The starting design is a 93-residue minibinder that lays its first two helices against a largely helical surface of its target, an antitoxin Xre/MbcA/ParS-like toxin-binding domain-containing protein from Alphaproteobacteria. All structures and binding effects described here are computed predictions, not measurements.

Target sequence: MMAERPAMEGRTPSSEMPPELAEQVIHEYLDQHYRETLDQPVQMLGGKTPRQAVKTQTGRQKVAEWLKYLENQTARQPDRAHPVAVYSLEWMWTELDVHDLRR

Starting binder sequence: SKRPVKYLAKLLEVQAVDVLADEPEPREHLAKVLKRLADFTEKIARVQGVSFDGVVRAIREMVRRAREDPRFTKDDAVRELRELVRELERELQ

On the binder's first helix, Leu11 rests against target Ile26, Leu30 and Val84, and Asp18 hydrogen-bonds to target Tyr34. On the second, Phe40 and Ile44 meet target Val25, and Arg36 forms a salt bridge with target Glu36. Each mutant is compared with the parent sequence, the best design so far, and every substitution is in the binder.

What does Ala21Gln do in the first helix, where alanine only grazes target Tyr69?

Predicted affinity increases, and Gln21 joins the parent sequence. It lies against target Met44 and Tyr69, and its backbone hydrogen-bonds to that of target Gln43. The longer side chain probably reaches a surface that alanine leaves uncovered.

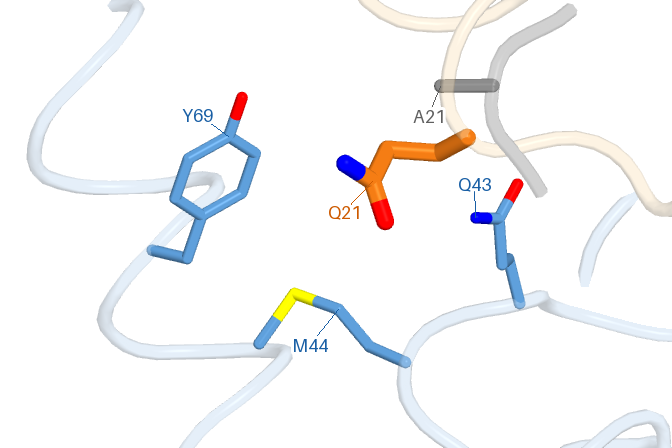
Ala21Gln beside target Gln43, Met44 and Tyr69, with the old side chain in gray, the new in orange and target residues in blue. Dashes in these pictures mark polar contacts in a single prediction; only those that persist from model to model count as bonds in the text.

How does Leu37Val fare, given that this second-helix leucine makes only slight contact with target Tyr29?

The mutant is expected to be a weaker binder, so Leu37 stays. It cannot be placed reliably on the target, leaving no contacts to interpret. Valine is shorter and less suited to helices, so it may support the binder's fold less well.

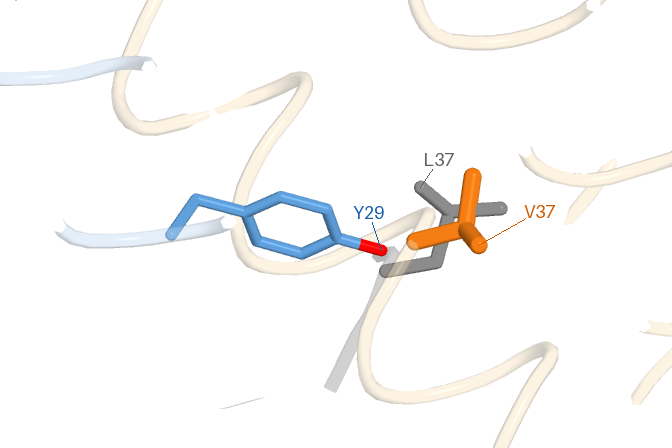
Leu37Val near target Tyr29.

What follows from Phe40Val, which replaces a second-helix ring lying on target Val25, Ile26 and Tyr29?

Predicted affinity increases greatly, and the substitution is kept. Val40 touches only Tyr29 of that patch, while binder Val14 gains contact with target Thr74 and binder Gln15 with Tyr29. The bulky ring may have kept the first helix from settling against the target.

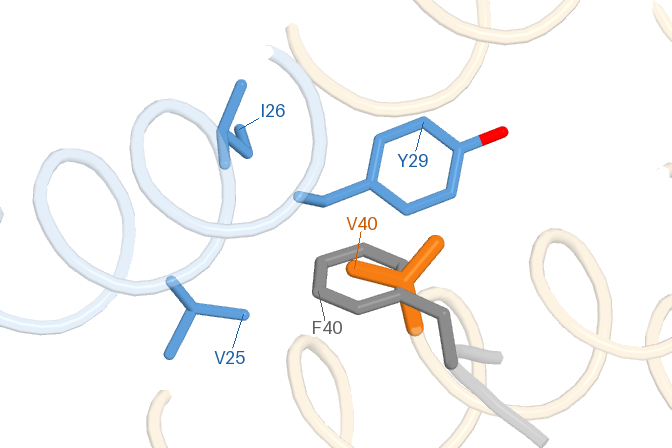
Phe40Val with target Val25, Ile26 and Tyr29.

What about Leu11Ala + Asp18Glu + Lys43Tyr? In the parent sequence, Leu11 touches target Tyr29 and Val84, Asp18 hydrogen-bonds to target His33 and Tyr34, and Lys43 leans on target Val25.

This is expected to be a much weaker binder and is set aside. Its bound arrangement is uncertain. Lost hydrophobic bulk at position 11 or altered hydrogen-bond geometry at 18 could matter, but no single substitution can be blamed.

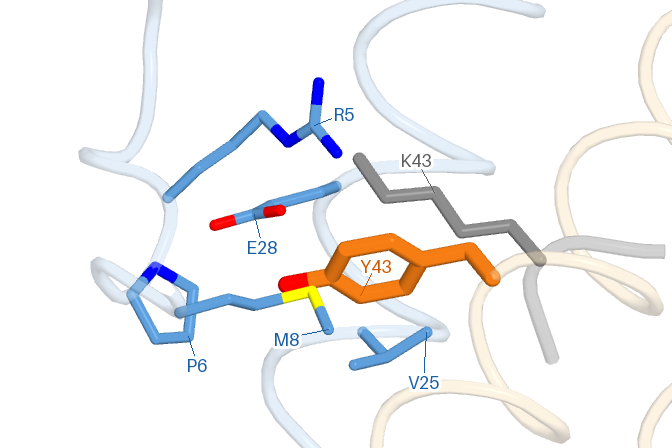
Lys43Tyr with target Arg5, Pro6, Met8, Val25 and Glu28.

What happens with Lys10Gly, when this first-helix lysine hydrogen-bonds to the backbone of target Gln73 and touches target Thr74, Gln77, His82 and Val84?

A stronger binder is expected, and Gly10 is carried forward. Glycine hardly meets the target, but binder Lys6 gains contact with target Asp79, and binder Tyr7 gains a backbone hydrogen bond to target His82. Removing the long side chain plausibly lets the helix seat differently.

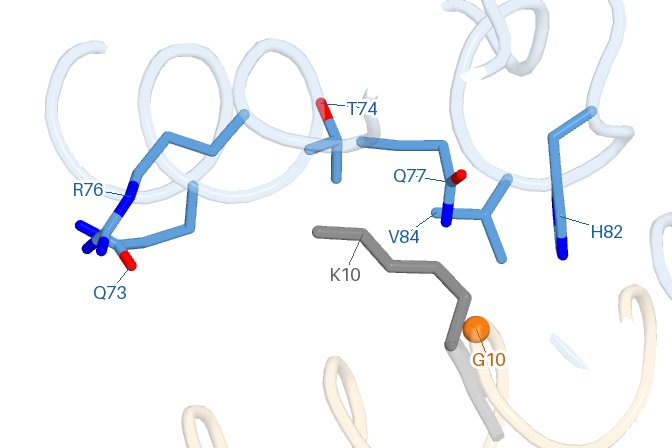
Lys10Gly among target Gln73, Thr74, Gln77, His82 and Val84.

Does Pro26Asn matter, at a loop position with no lasting target contact?

Predicted affinity is about the same, and the parent sequence stands. Asn26 hydrogen-bonds to target Gln40 while binder His29 loses its bond to that residue, so the exchange may cancel out.

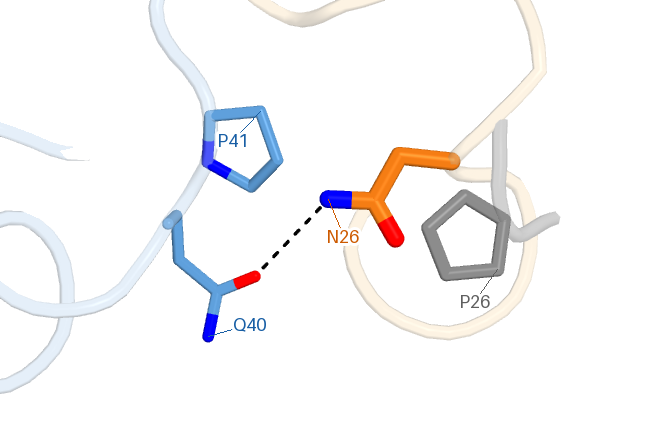
Pro26Asn near target Gln40 and Pro41.

What comes of Lys6Glu + Arg36Asn + Thr41Ile? Lys6 forms a salt bridge with target Asp79 and Arg36 with target Glu36, while Thr41 has no regular partner on the target.

Predicted affinity decreases, and none is kept. Glu6 puts a negative charge near Asp79, Asn36 scarcely reaches Glu36, and Ile41 stays off the interface. Losing the charge pairs is a likely cause, though their effects cannot be separated.

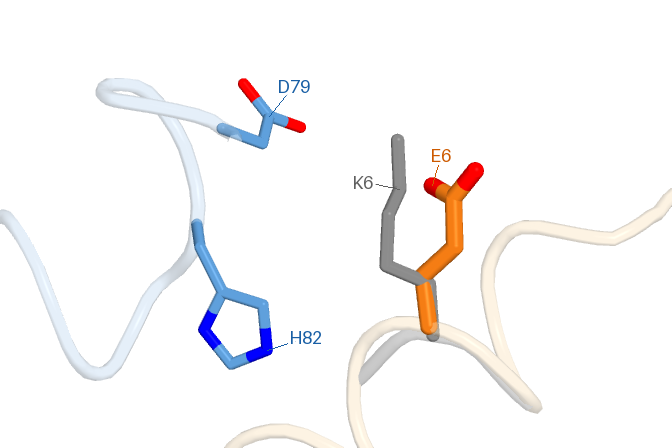
Lys6Glu with target Asp79 and His82.

How does Val14Met compare, where the first-helix valine sits against target Val84?

It leaves predicted affinity essentially unchanged, so Val14 remains. Methionine also reaches target Leu30, but binder Gln15 loses its hydrogen bond to target His33, perhaps offsetting the added packing.

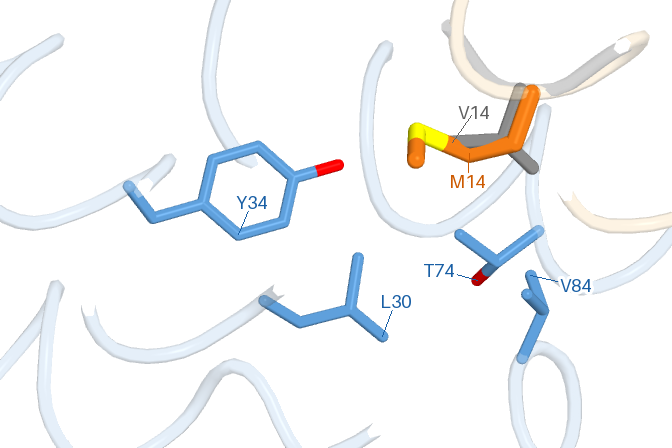
Val14Met among target Leu30, Tyr34, Thr74 and Val84.

And Asp22Thr, at a loop aspartate that just brushes target Pro41 and Gln43?

The mutant is expected to bind about as well and is not adopted. Threonine only skims Gln43, which suggests that this side chain contributes little.

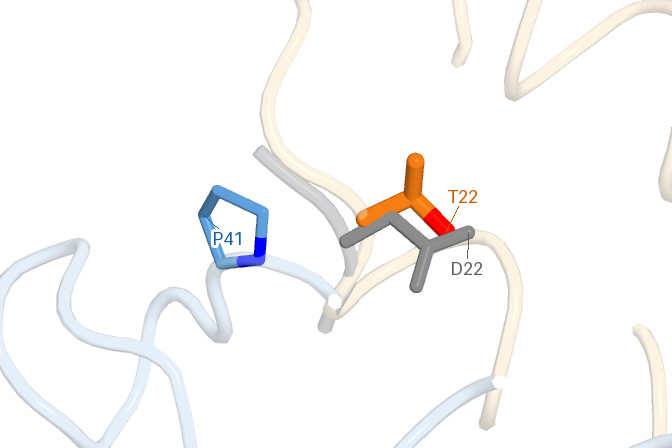
Asp22Thr near target Pro41.

What is the effect of Lys43Phe + Gln48Val + Lys74Gln? Lys43 touches target Val25, Gln48 touches target Ala22 and hydrogen-bonds to the backbone of target Pro18, and Lys74, in the fourth helix, hydrogen-bonds to target Gln43.

Predicted affinity decreases sharply, and the parent sequence is retained. Phe43 still meets Val25 and Val48 touches target Met17, but the hydrogen bonds from positions 48 and 74 disappear. Those losses may outweigh new backbone bonds to Gln43, although no substitution is tested alone.

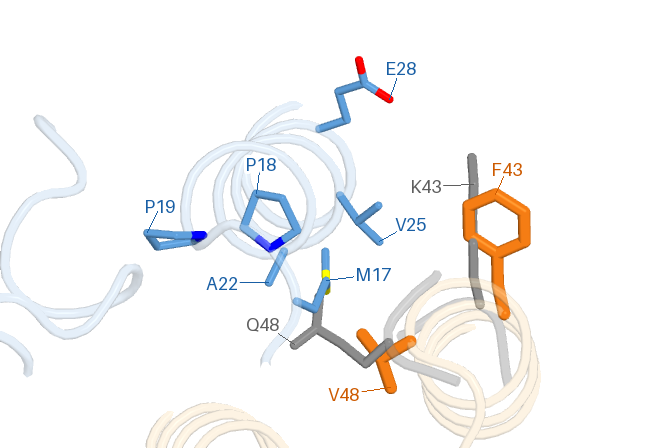
Gln48Val and Lys43Phe with target Met17, Pro18, Ala22 and Val25.

Where does Lys32Phe + Arg36Lys + Lys74Arg lead, given that Lys32 and Arg36 both pair with target Glu36 and Lys74 bonds to target Gln43?

Predicted affinity holds steady, and the set is not kept. Phe32 rests on Glu36 without a salt bridge, but Lys36 preserves its own, and Arg74 keeps the hydrogen bond to Gln43. A positive charge at position 36 may be enough for Glu36.

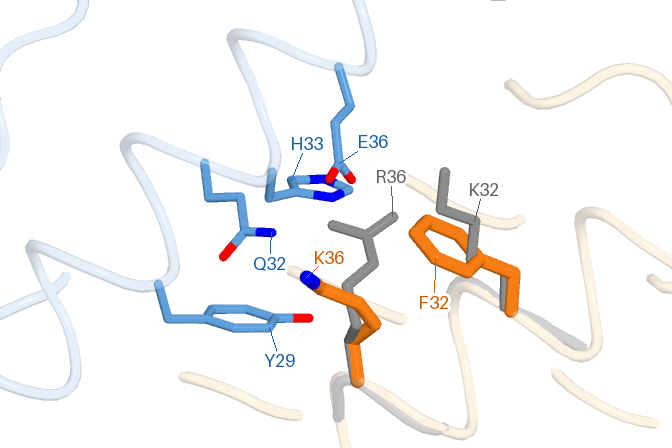
Arg36Lys and Lys32Phe with target Tyr29, Gln32, His33 and Glu36.

What does Asp22Ile + Pro26Asn + Ile44Leu do? The two loop residues have little contact with the target, while Ile44, in the second helix, touches target Ile26.

The mutant is expected to be a stronger binder, and all three substitutions enter the parent sequence. Leu44 spreads across target Ala22, Val25 and Ile26, Asn26 bonds to target Gln40, and Ile22 remains peripheral. Since Pro26Asn alone is neutral, a better hydrophobic fit at position 44 is a plausible explanation, but the gain belongs to the combination.

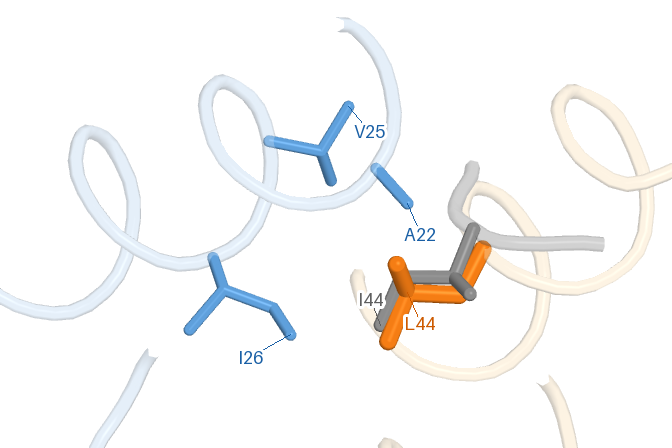
Ile44Leu against target Ala22, Val25 and Ile26.

How does Ser1Thr + Arg36Val + Leu44Lys turn out? Ser1 has no stable target contact, Arg36 pairs with target Glu36, and Leu44 covers target Ala22, Val25 and Ile26.

A far weaker binder is expected, so the set is dropped. Thr1 stays free, Val36 touches target Tyr29 but makes no salt bridge, and Lys44 retains only Ile26. Placing a charge on a hydrophobic patch and removing one beside Glu36 could both contribute.

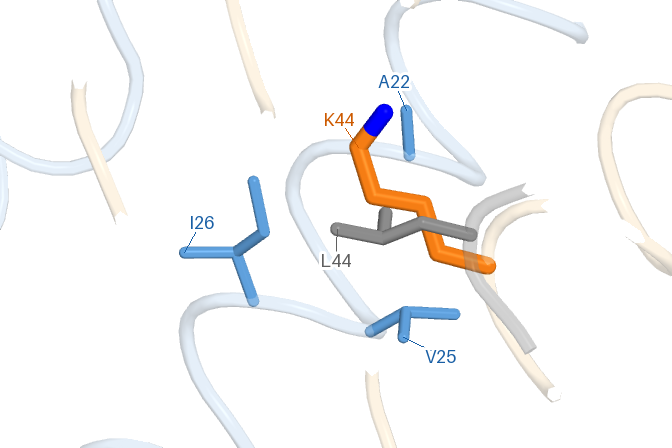
Leu44Lys against target Ala22, Val25 and Ile26.

What about Tyr7Glu, where the first-helix tyrosine lies against target Pro19, Ala22, Ile26, His82 and Pro83?

Predicted affinity is much the same, and Tyr7 stays. Glutamate keeps the contact with Pro83 and the backbone hydrogen bond to His82, suggesting that the ring's wider contacts are dispensable.

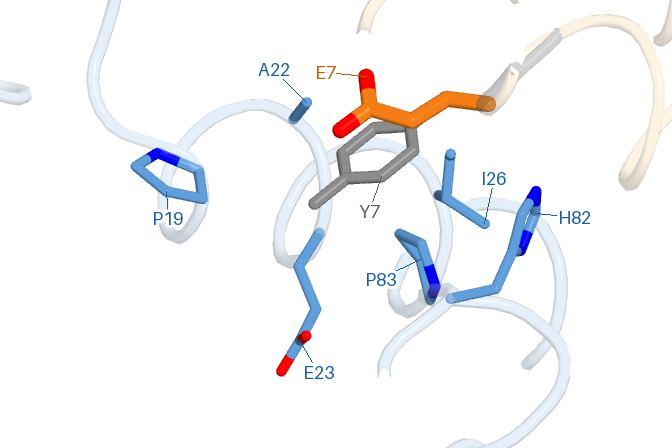
Tyr7Glu with target Pro19, Ala22, Ile26, His82 and Pro83.

And Tyr7Leu, which puts an aliphatic side chain in place of that same ring?

This mutant is expected to bind comparably and is not carried forward. Leucine touches target His82 and Pro83, and the backbone bond persists. That bond needs no particular side chain, which may explain why such different residues serve.

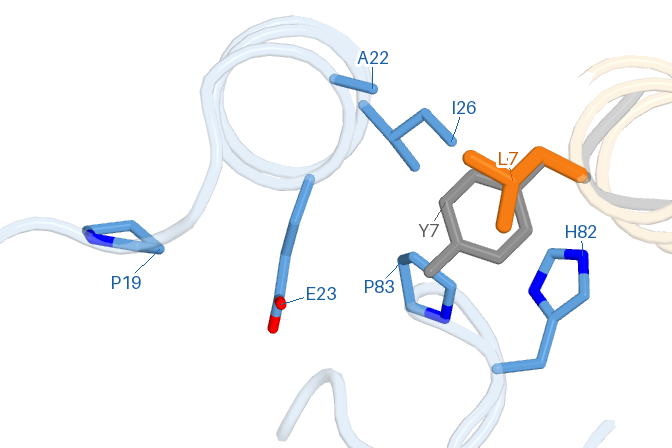
Tyr7Leu with target Pro19, Ala22, Ile26, His82 and Pro83.

What does Gln15Thr change, when this first-helix glutamine hydrogen-bonds to target Tyr29 and His33?

No clear shift in predicted affinity results, so Gln15 remains. Threonine keeps the bond to Tyr29 but not to His33, which appears to be sufficient here.

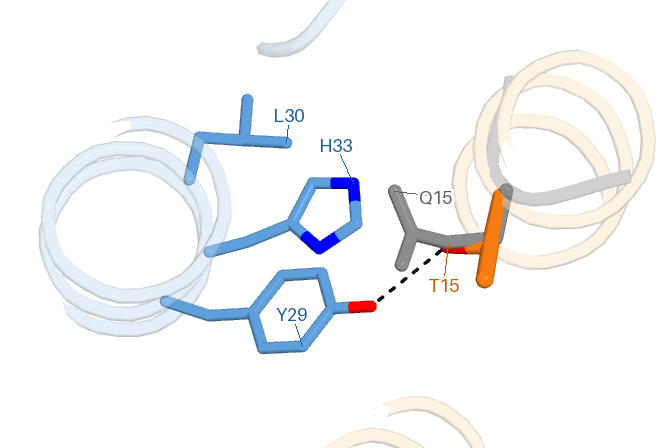
Gln15Thr beside target Tyr29, Leu30 and His33.

Which design ranks highest overall?

It carries Lys10Gly + Ala21Gln + Asp22Ile + Pro26Asn + Phe40Val + Ile44Leu. Its interface is modelled with confidence, and it is expected to be a much stronger binder than the starting design.

Final binder sequence: SKRPVKYLAGLLEVQAVDVLQIEPENREHLAKVLKRLADVTEKLARVQGVSFDGVVRAIREMVRRAREDPRFTKDDAVRELRELVRELERELQ

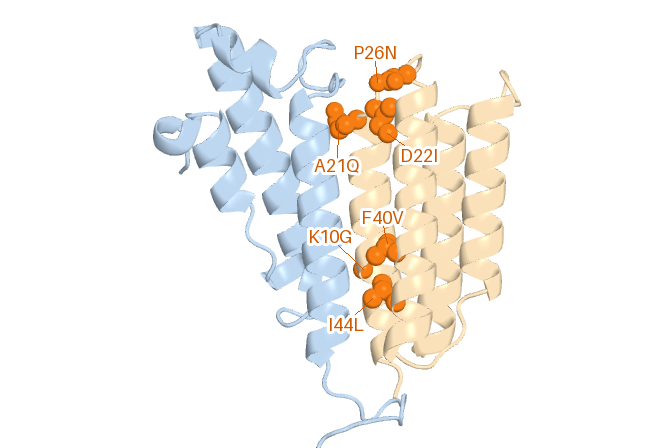
The final complex, with the target in pale blue, the binder in pale orange and side chains that differ from the start as orange spheres.

What does this target want from a binder?

The predictions favor aliphatic side chains along the target helix running from Ala22 to Tyr29: binder Val40 and, on evidence from combined substitutions, Leu11 and Leu44. They also favor glycine over lysine at binder position 10, and Gln21 reaching target Met44 and Tyr69. Around these sit polar pairs, tested only in groups: binder Asp18 with target His33 and Tyr34, binder Lys6 with target Asp79, and lysine or arginine at binder positions 36 and 74 with target Glu36 and Gln43, respectively.

Binder positions 7, 14, 15, 22 and 26 tolerate the alternatives tried. The predictions disfavor phenylalanine at 40 and valine at 37, along with combinations that remove the positive charge at 36, put a charge at 44, shrink Leu11 or give up the hydrogen bond from 74.